Q: The target is the intracellular proteinase inhibitor BsuPI domain-containing protein, shown as this sequence: MALEGTLDATVSTDGIDDSVTFEFTVTNTDSSAAELQFPDAAKAEFVVEDEGREVWRFSDGRMFAQVVSSERLAPDESATYEAEWSDPQPGEFTVAAELRAREMTCEARMSVTVPE

The starting binder is this nanobody, numbered sequentially along the chain: QVQLVESGGGLVQAGGSLRLSCAASGSKFRFGAMGWYRQAPGKQRELVAAIRLRGRTNYADSVKGRFTISRGNAKNTVYLQMNSLSVEDTAVYYCAAADLAYVGGGFDERDYDYWGQGTQVTVSS

The predicted pose of the binder on its target:
């Protein structure tokens, strides 16, 4: 009865619109449907850390529609959440993504390198 | 203050084409998703097309093969190319944007954080 999370990142450092784009995928690996209930449109959170220090958080400075919603995931079905870290500093970071659903948890972590 | 501004609407004969544009101002961030919704008189507002950060698109079945959504070169700019228009395409078209892109069982209009005022498209026979 588990949601399984995966996280992927694409780094773009062309010098004009440097960014890292994240894709967090939540898959229902249980044999029964999962109901995900969300208090607002911020259905997932993304945090970038440098050796344990938070250097960026997706929700900082953003507004989200204040609409309660739900999403049903059938067995083996997935939901995907995408976000962008604009103007990232160079370095090696740990990125964590977290599902913001009531009473259901799912997270994923990965390393990302932003070149100079 | 985020503001979405639509342009390109108008009157066109059936079989014709229009291109809608939407540009956002007032945001420091690239939106996770941008898209187009439409509402005809007496009908519910419906998805037309959406595009996400990584370029994935989603279209209503009624417009597949006729409409194309694309990103512009400017940050937070999208276009909707509408070809082979018919009277059933007559509606007010709204641009919408969301900070977090979401793809699951469907892209719910309630997940969009920002909405434009709409632009009228009228298709005459």
């Amino acid at each position: 009865m588990a949601l399984e999370g995966t996280l992927d990142a694409t780094v773009s450092t062309d010098g004009i619109d440097d960014s890292v784009t994240f894709e967090f995928t939540v898959t229902n690996t249980d044999s029964s449907a999962a109901e995900l209930q969300f208090p607002d449109a911020a259905k997932a959170e993304f945090v970038v850390e440098d050796e344990g220090r938070e250097v960026w958080r997706f929700s900082d400075g953003r507004m989200f529609a204040q609409v309660v919603s739900s999403e049903r995931l059938a067995p083996d079905e997935s939901a995907t959440y995408e976000a962008e870290w604009s103007d990232p500093q160079p370095g090696e970071f740990t990125v964590a993504a977290e599902l913001r659903a009531r009473e259901m948890t799912c997270e994923a972590r990965m390393s990302v390198t932003v070149p100079e | 203050q985020v503001q979405l501004v639509e342009s390109g609407g108008g009157l066109v004969q059936a079989g014709g084409s229009l291109r809608l544009s939407c540009a956002a101002s007032g945001s420091k961030f690239r939106f996770g998703a941008m898209g187009w919704y439409r509402q005809a008189p007496g009908k519910q507002r419906e998805l037309v097309a959406a595009i996400r950060l990584r370029g994935r698109t989603n279209y209503a079945d009624s417009v597949k093969g006729r409409f194309t959504i694309s990103r512009g070169n400017a940050k937070n700019t999208v276009y909707l190319q509408m070809n082979s228009l018919s009277v059933e395409d007559t509606a007010v078209y709204y641009c919408a944007a969301a900070d977090l892109a979401y793809v699951g069982g469907g892209f719910d209009e309630r997940d969009y954080d920002y909405w434009g005022q709409g632009t009228q498209v009228t298709v005459s026979s």

A: All the structures here are computer models, and the effects on binding are predicted from them rather than measured.

Q: True or false: the binder substitutions F29Y in CDR1 and D99A in CDR3 together strengthen binding to the target.

A: True, predicted binding improves greatly. Phe29 lies against the target's Gly61 and Arg62, while Tyr29 keeps just the Arg62 contact. Asp99 forms a salt bridge with that same arginine, which Ala99 trades for nonpolar contact with the target's Phe64. The binder's Asp113 and Tyr114 also settle against target Met63. Removing a charge may help CDR3 approach this hydrophobic loop, but the pair does not show what each substitution contributes. Both are carried forward, and this variant becomes the reference, the best design so far.

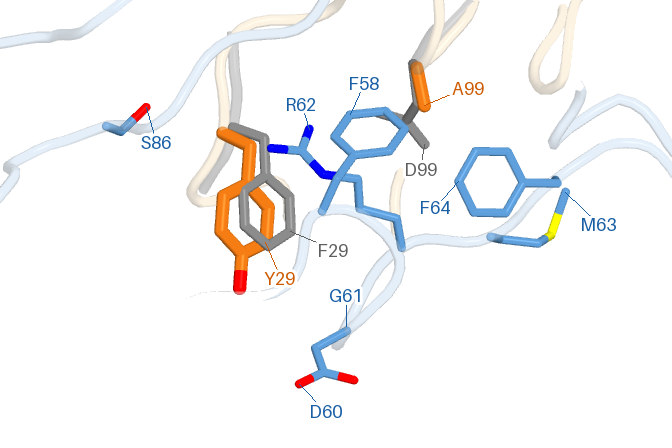
F29Y and D99A near target Gly61, Arg62, Met63 and Phe64, with old side chains in gray, new ones in orange and target residues in blue. These views use one predicted model apiece and draw its polar contacts as dashes; the text goes by what most predictions agree on, which may be fewer bonds.

Q: Is Y29F, which restores the phenylalanine while keeping Ala99, harmful or helpful?

A: Harmful, apparently, with a large drop in predicted binding. Either ring rests on the target's Arg62, so the contacts do not explain the gap. The two side chains differ only by tyrosine's hydroxyl, which suggests that this group matters even without an evident hydrogen-bond partner. The reference keeps Tyr29.

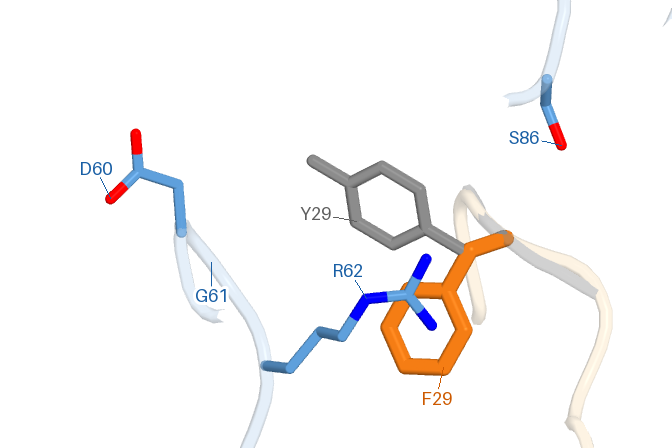
Y29F beside target Asp60, Gly61, Arg62 and Ser86.

Q: Does the variant with L100V and Y102T, both in CDR3, hold on to the target more tightly?

A: Seemingly not; its predicted grip loosens sharply. In the reference, Leu100 nestles among the target's Lys43, Ala44, Phe58 and Tyr81, while Tyr102 lies against target Tyr81 and Glu71 and hydrogen-bonds to the latter. The variant cannot be placed reliably on the target, so its contacts are unknown. The shorter, beta-branched side chains probably fail to fill this space, though either could be responsible. Neither is kept.

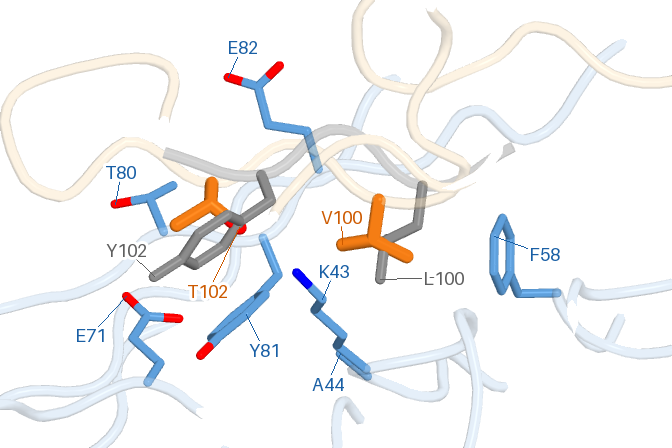
L100V and Y102T with target Lys43, Ala44, Phe58, Glu71 and Tyr81.

Q: True or false: R54Y, in CDR2, strengthens binding.

A: False; computed binding gets much weaker. Arg54 forms salt bridges with the target's Asp8 and Glu23 and a hydrogen bond with its Thr10. With tyrosine there, no dependable model of the complex emerges. A long, positively charged side chain seems well suited to these acidic strands, and a neutral ring cannot replace its salt bridges. Arg54 stays.

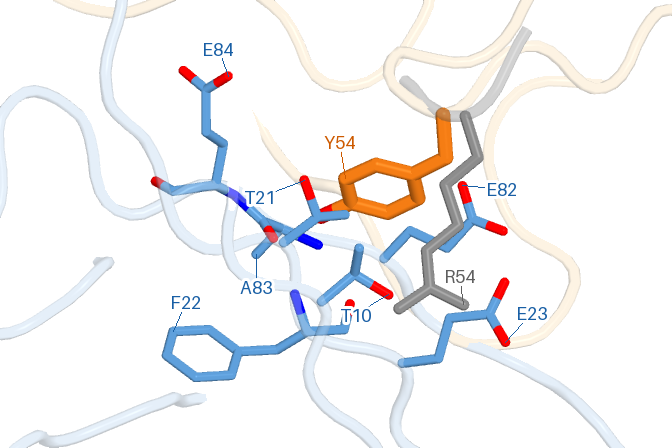
R54Y laid onto the reference pose, near target Thr10, Thr21, Glu23 and Glu82.

Q: Is A101S, in CDR3, harmful or helpful?

A: Neither, apparently, as predicted binding is about the same. Ala101 makes a backbone-to-backbone hydrogen bond with the target's Glu82. Serine preserves it and adds another hydrogen bond and close contact with that glutamate, while the binder's Arg52 stops leaning on it. The gain and loss may cancel, or the backbone bond may be what counts here. The reference retains alanine.

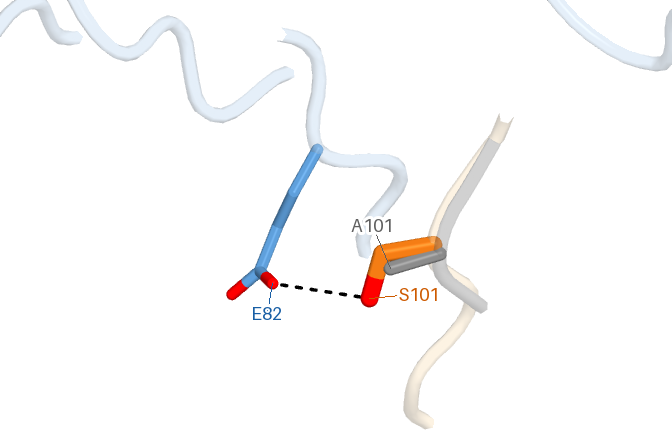
A101S next to target Glu82.

Q: Does the R56N variant, altered in CDR2, hold on more tightly?

A: Seemingly not; its modelled grip stays similar. Neither Arg56 in the reference nor Asn56 in the variant touches the target consistently, which probably explains the tolerance. The binder's Leu53 loses contact with target Glu82 at no evident cost. The substitution is not carried forward.

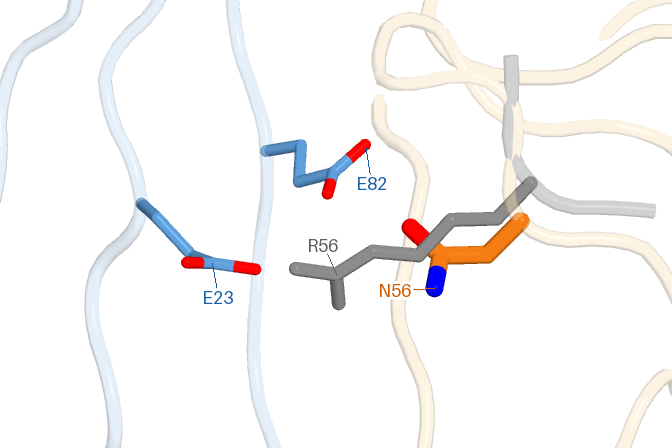
R56N with target Glu23 and Glu82.

Q: True or false: R30N in CDR1, combined with Y112I in CDR3, strengthens binding.

A: False; predicted binding is essentially unchanged. Arg30 lies against the target's Glu84 and forms a salt bridge with it. Asn30 stays against that residue and offers a hydrogen bond, which may be an adequate replacement. Position 112 only grazes target Ala65, whether it holds tyrosine or isoleucine, and the binder's Leu53 again slips off target Glu82. The reference stands.

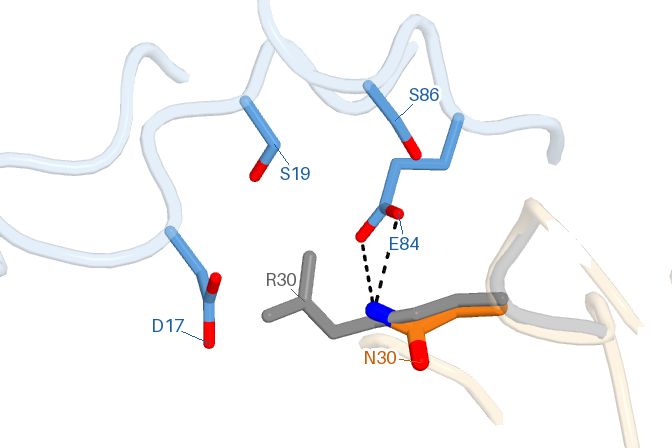
R30N near target Asp17, Ser19, Glu84 and Ser86.

Q: Is G104A, in CDR3, harmful or helpful?

A: Neither, going by the prediction. Gly104 skims the target's Glu77, Ser78 and Ala79, and alanine makes firmer contact with Ala79. There seems to be room for a methyl group, but little to gain from so small a contact. Glycine remains in the reference.

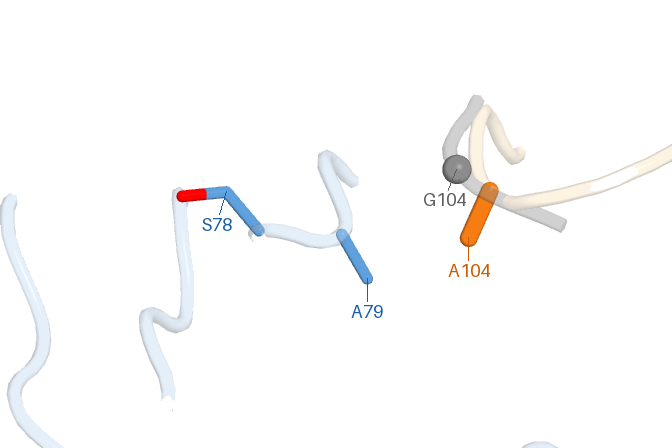
G104A beside target Ser78 and Ala79.

Q: Does the Y114W variant, with a larger ring at the end of CDR3, hold on more tightly?

A: Seemingly not; its grip is predicted to loosen greatly. Tyr114 rests on the target's Met63, whereas tryptophan hardly meets it, and the binder's neighbouring Asp113 loses its Met63 contact too. Methionine generally sits well against aromatic rings, so the likely trouble is shape: the bulkier indole may not fit where tyrosine does, disturbing this stretch of the loop. Tyr114 is retained.

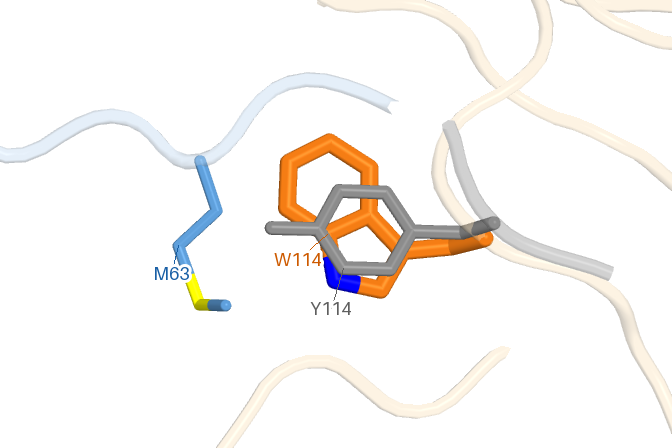
Y114W next to target Met63.

Q: True or false: R54I in CDR2 and D111I in CDR3 together strengthen binding.

A: False; binding is expected to get weaker. Ile54 touches the target's Glu82 but gives up arginine's salt bridges to Asp8 and Glu23 and its hydrogen bond to Thr10. Asp111 pairs with target Lys43, though it also sits near the like-charged Glu71, while Ile111 merely brushes target Ala65. The binder's Leu53 also loses its Glu82 contact. The missing charge pairs plausibly outweigh any relief from repulsion, but the cost cannot be divided between the two substitutions. Both are dropped.

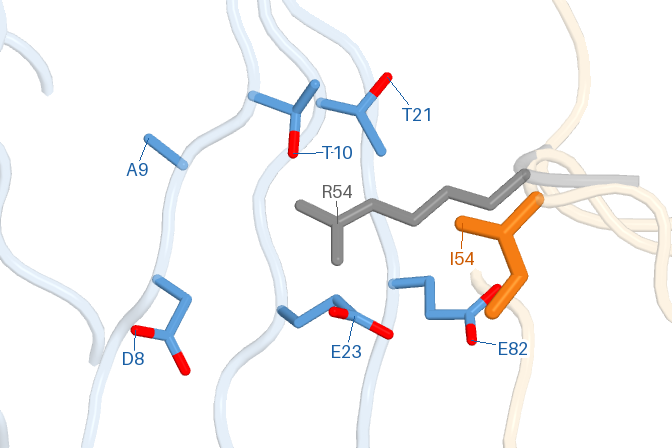
R54I among target Asp8, Thr10, Glu23 and Glu82.

Q: Is L53S, in CDR2, harmful or helpful?

A: Harmful, apparently, since computed binding weakens. Leu53 spreads across the target's Thr21, Glu82, Ala83 and Glu84. Serine replaces all that with a hydrogen bond to Glu82, and the binder's Arg52 no longer rests against that glutamate. Even these polar strands offer nonpolar surface, and covering it seems worth more than the new bond. Leu53 stays.

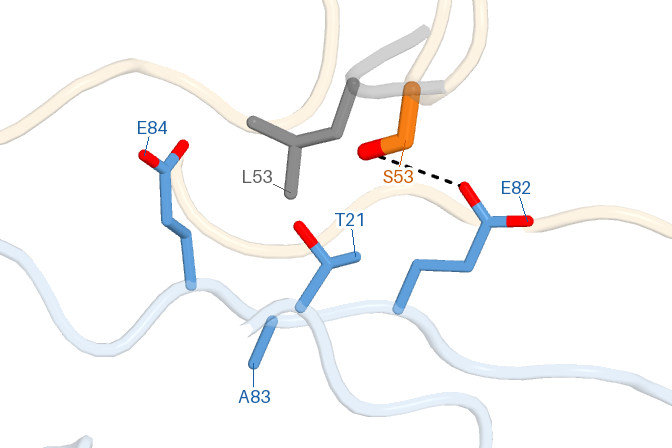
L53S with target Thr21, Glu82, Ala83 and Glu84.

Q: Does the R52T variant, also altered in CDR2, hold on more tightly?

A: Seemingly yes, its predicted grip tightens. Arg52 lies against the target's Glu82 and forms a salt bridge with it; threonine keeps close contact and makes a hydrogen bond instead. The backbones of the binder's Leu53 and Arg54 now hydrogen-bond to Glu82 as well, although Leu53 no longer packs against it. The smaller side chain probably lets the loop cradle the glutamate, more than repaying the lost charge pair. This variant becomes the reference.

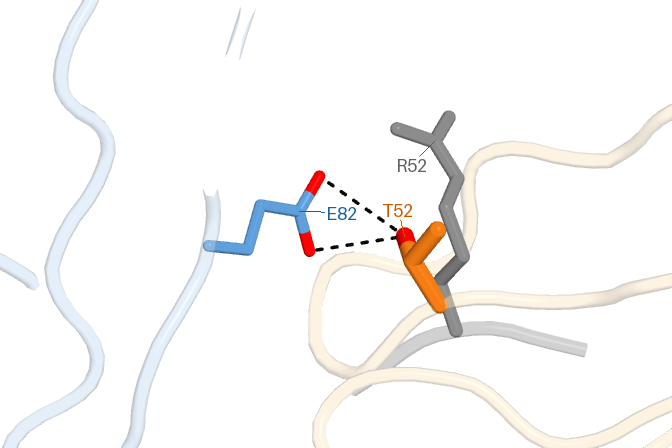
R52T beside target Glu82.

Q: True or false: L100F with A101S, in CDR3, strengthens binding.

A: False; modelled binding gets far weaker. Leu100 here contacts the target's Lys43, Ala44, Phe46, Phe58 and Tyr81. Phenylalanine loses Phe46 and reaches Ala42 and Glu82. Ser101 keeps the backbone bond to target Glu82 and swaps alanine's packing there for another hydrogen bond. Meanwhile, the binder's Thr52 loses its hold on Glu82, and Leu53 loses its backbone bond to it. The larger ring is the likelier culprit, perhaps by crowding the glutamate, but A101S is only shown to be neutral alongside Arg52 and could behave differently with Thr52. Neither is adopted.

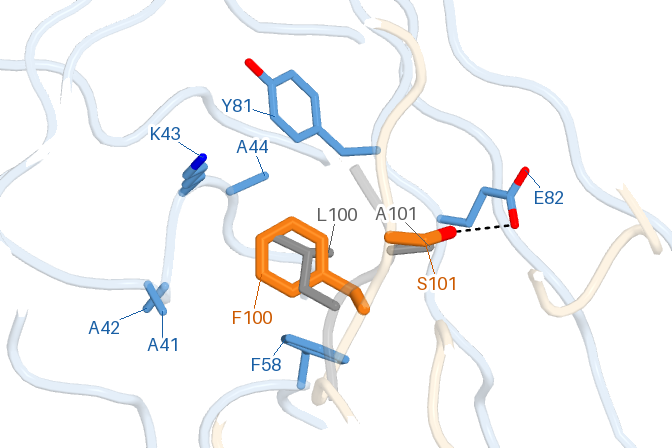
L100F and A101S among target Ala42, Lys43, Ala44, Phe58, Tyr81 and Glu82.

Q: Is L100I alone harmful or helpful?

A: Harmful, according to the prediction. Isoleucine keeps leucine's contacts with the target's Ala44, Phe58 and Tyr81 but misses Lys43 and Phe46. The two side chains are the same size and both hydrophobic, so this pocket appears sensitive to where the chain branches. The reference keeps Leu100.

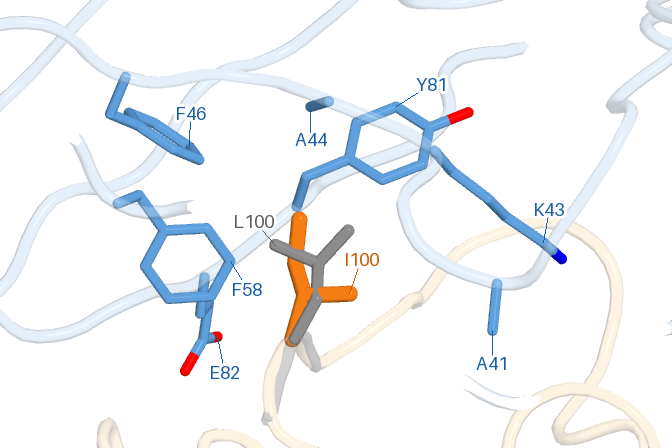
L100I with target Lys43, Ala44, Phe46, Phe58 and Tyr81.

Q: Does the variant pairing L53S in CDR2 with R110G in CDR3 hold on more tightly?

A: Seemingly not; its computed grip loosens. Leu53 covers the target's Thr21, Ala83 and Glu84 and bonds through its backbone to Glu82, while Ser53 makes no lasting contact. Arg110 leans on target Val67, which glycine only skims. The binder's Arg30 also loses its salt bridge to target Asp17 and its backbone bond to Glu84, and Thr52 sits less snugly on Glu82. The result agrees with L53S alone, leaving the effect of R110G uncertain. The reference is unchanged.

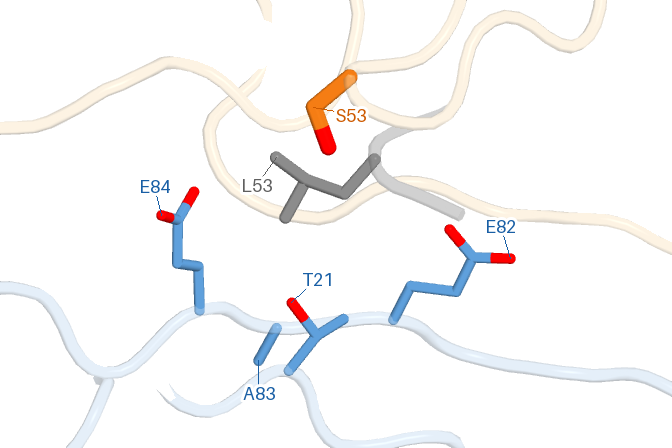
L53S near target Thr21, Glu82, Ala83 and Glu84.

Q: True or false: D113Y, in CDR3, strengthens binding.

A: True, binding is predicted to improve. Asp113 contacts the target's Met63 and Phe64 and hydrogen-bonds to the backbone of Ala65. Tyrosine gives up that bond but stays against Met63 and Phe64, where an aromatic ring is probably a better partner than a carboxylate. Elsewhere, the binder's Ala99 gains contact with target Arg62, and Leu100 loses touch with target Phe46. This variant is the new reference.

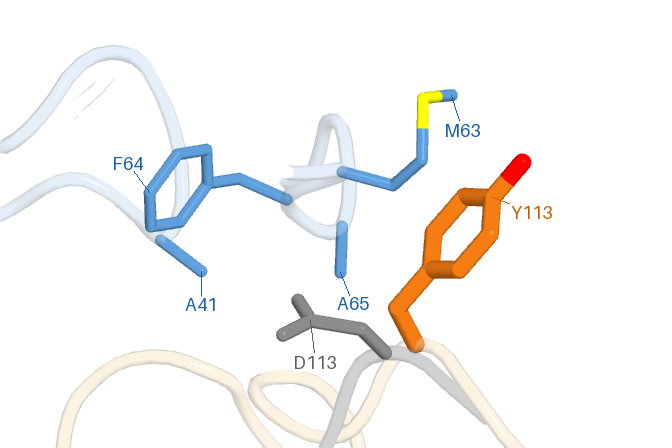
D113Y beside target Ala41, Met63, Phe64 and Ala65.

Q: Is K28Q in CDR1, together with G105R in CDR3, harmful or helpful?

A: Neither, apparently; expected binding hardly moves. Lysine and glutamine at position 28 both just brush the target's Ser86. Gly105 has only glancing contact with target Glu71, as Arg105 does with target Arg72 and Glu77. Both positions seem too peripheral for these changes in charge to matter, and neither substitution is kept.

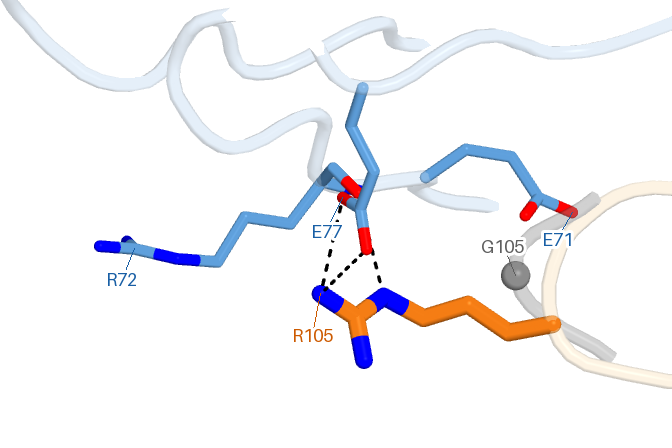
G105R near target Glu71, Arg72 and Glu77.

Q: Which variant ranks best overall?

A: The one carrying F29Y, R52T, D99A and D113Y. Its interface is modelled with confidence, and it is predicted to bind far better than the starting nanobody. Its sequence is: QVQLVESGGGLVQAGGSLRLSCAASGSKYRFGAMGWYRQAPGKQRELVAAITLRGRTNYADSVKGRFTISRGNAKNTVYLQMNSLSVEDTAVYYCAAAALAYVGGGFDERDYYYWGQGTQVTVSS

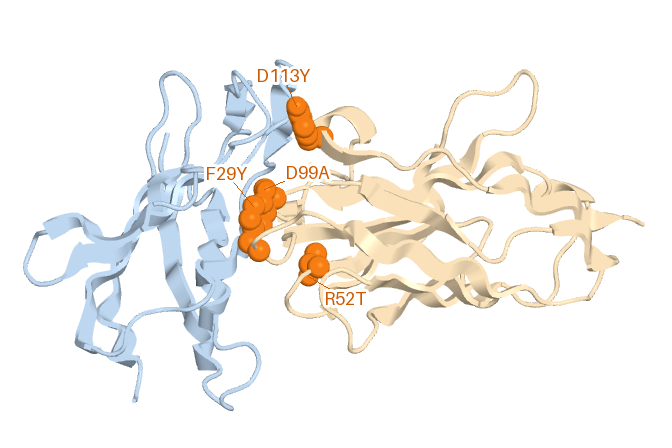
The whole final complex, with the target in pale blue, the binder in pale orange and the side chains changed by F29Y, R52T, D99A and D113Y as orange spheres.

Q: What does this target want from a binder?

A: Along the target's loop from Arg62 to Phe64, the predictions favor tyrosines at binder positions 29, 113 and 114. Ala99 sits there too, though its own contribution is never isolated. In the pocket lined by target Lys43, Ala44, Phe58 and Tyr81, they favor leucine at binder position 100. Nearby, the best design pairs the backbones of Ala101 and Val103 with target Glu82 and Thr80, and keeps Tyr102 bonded to target Glu71 and Asp111 to target Lys43.

On the acidic strands, the predictions favor a small, polar threonine at binder position 52 to help hold target Glu82, a hydrophobic leucine at 53, and an arginine at 54 to reach target Asp8 and Glu23. Binder positions 28, 30, 56, 104, 105 and 112 appear to tolerate the substitutions tried. What the predictions disfavor is removing the hydroxyl at 29, shrinking 53 to serine, losing the positive charge at 54, reshaping the leucine at 100, or enlarging the ring at 114.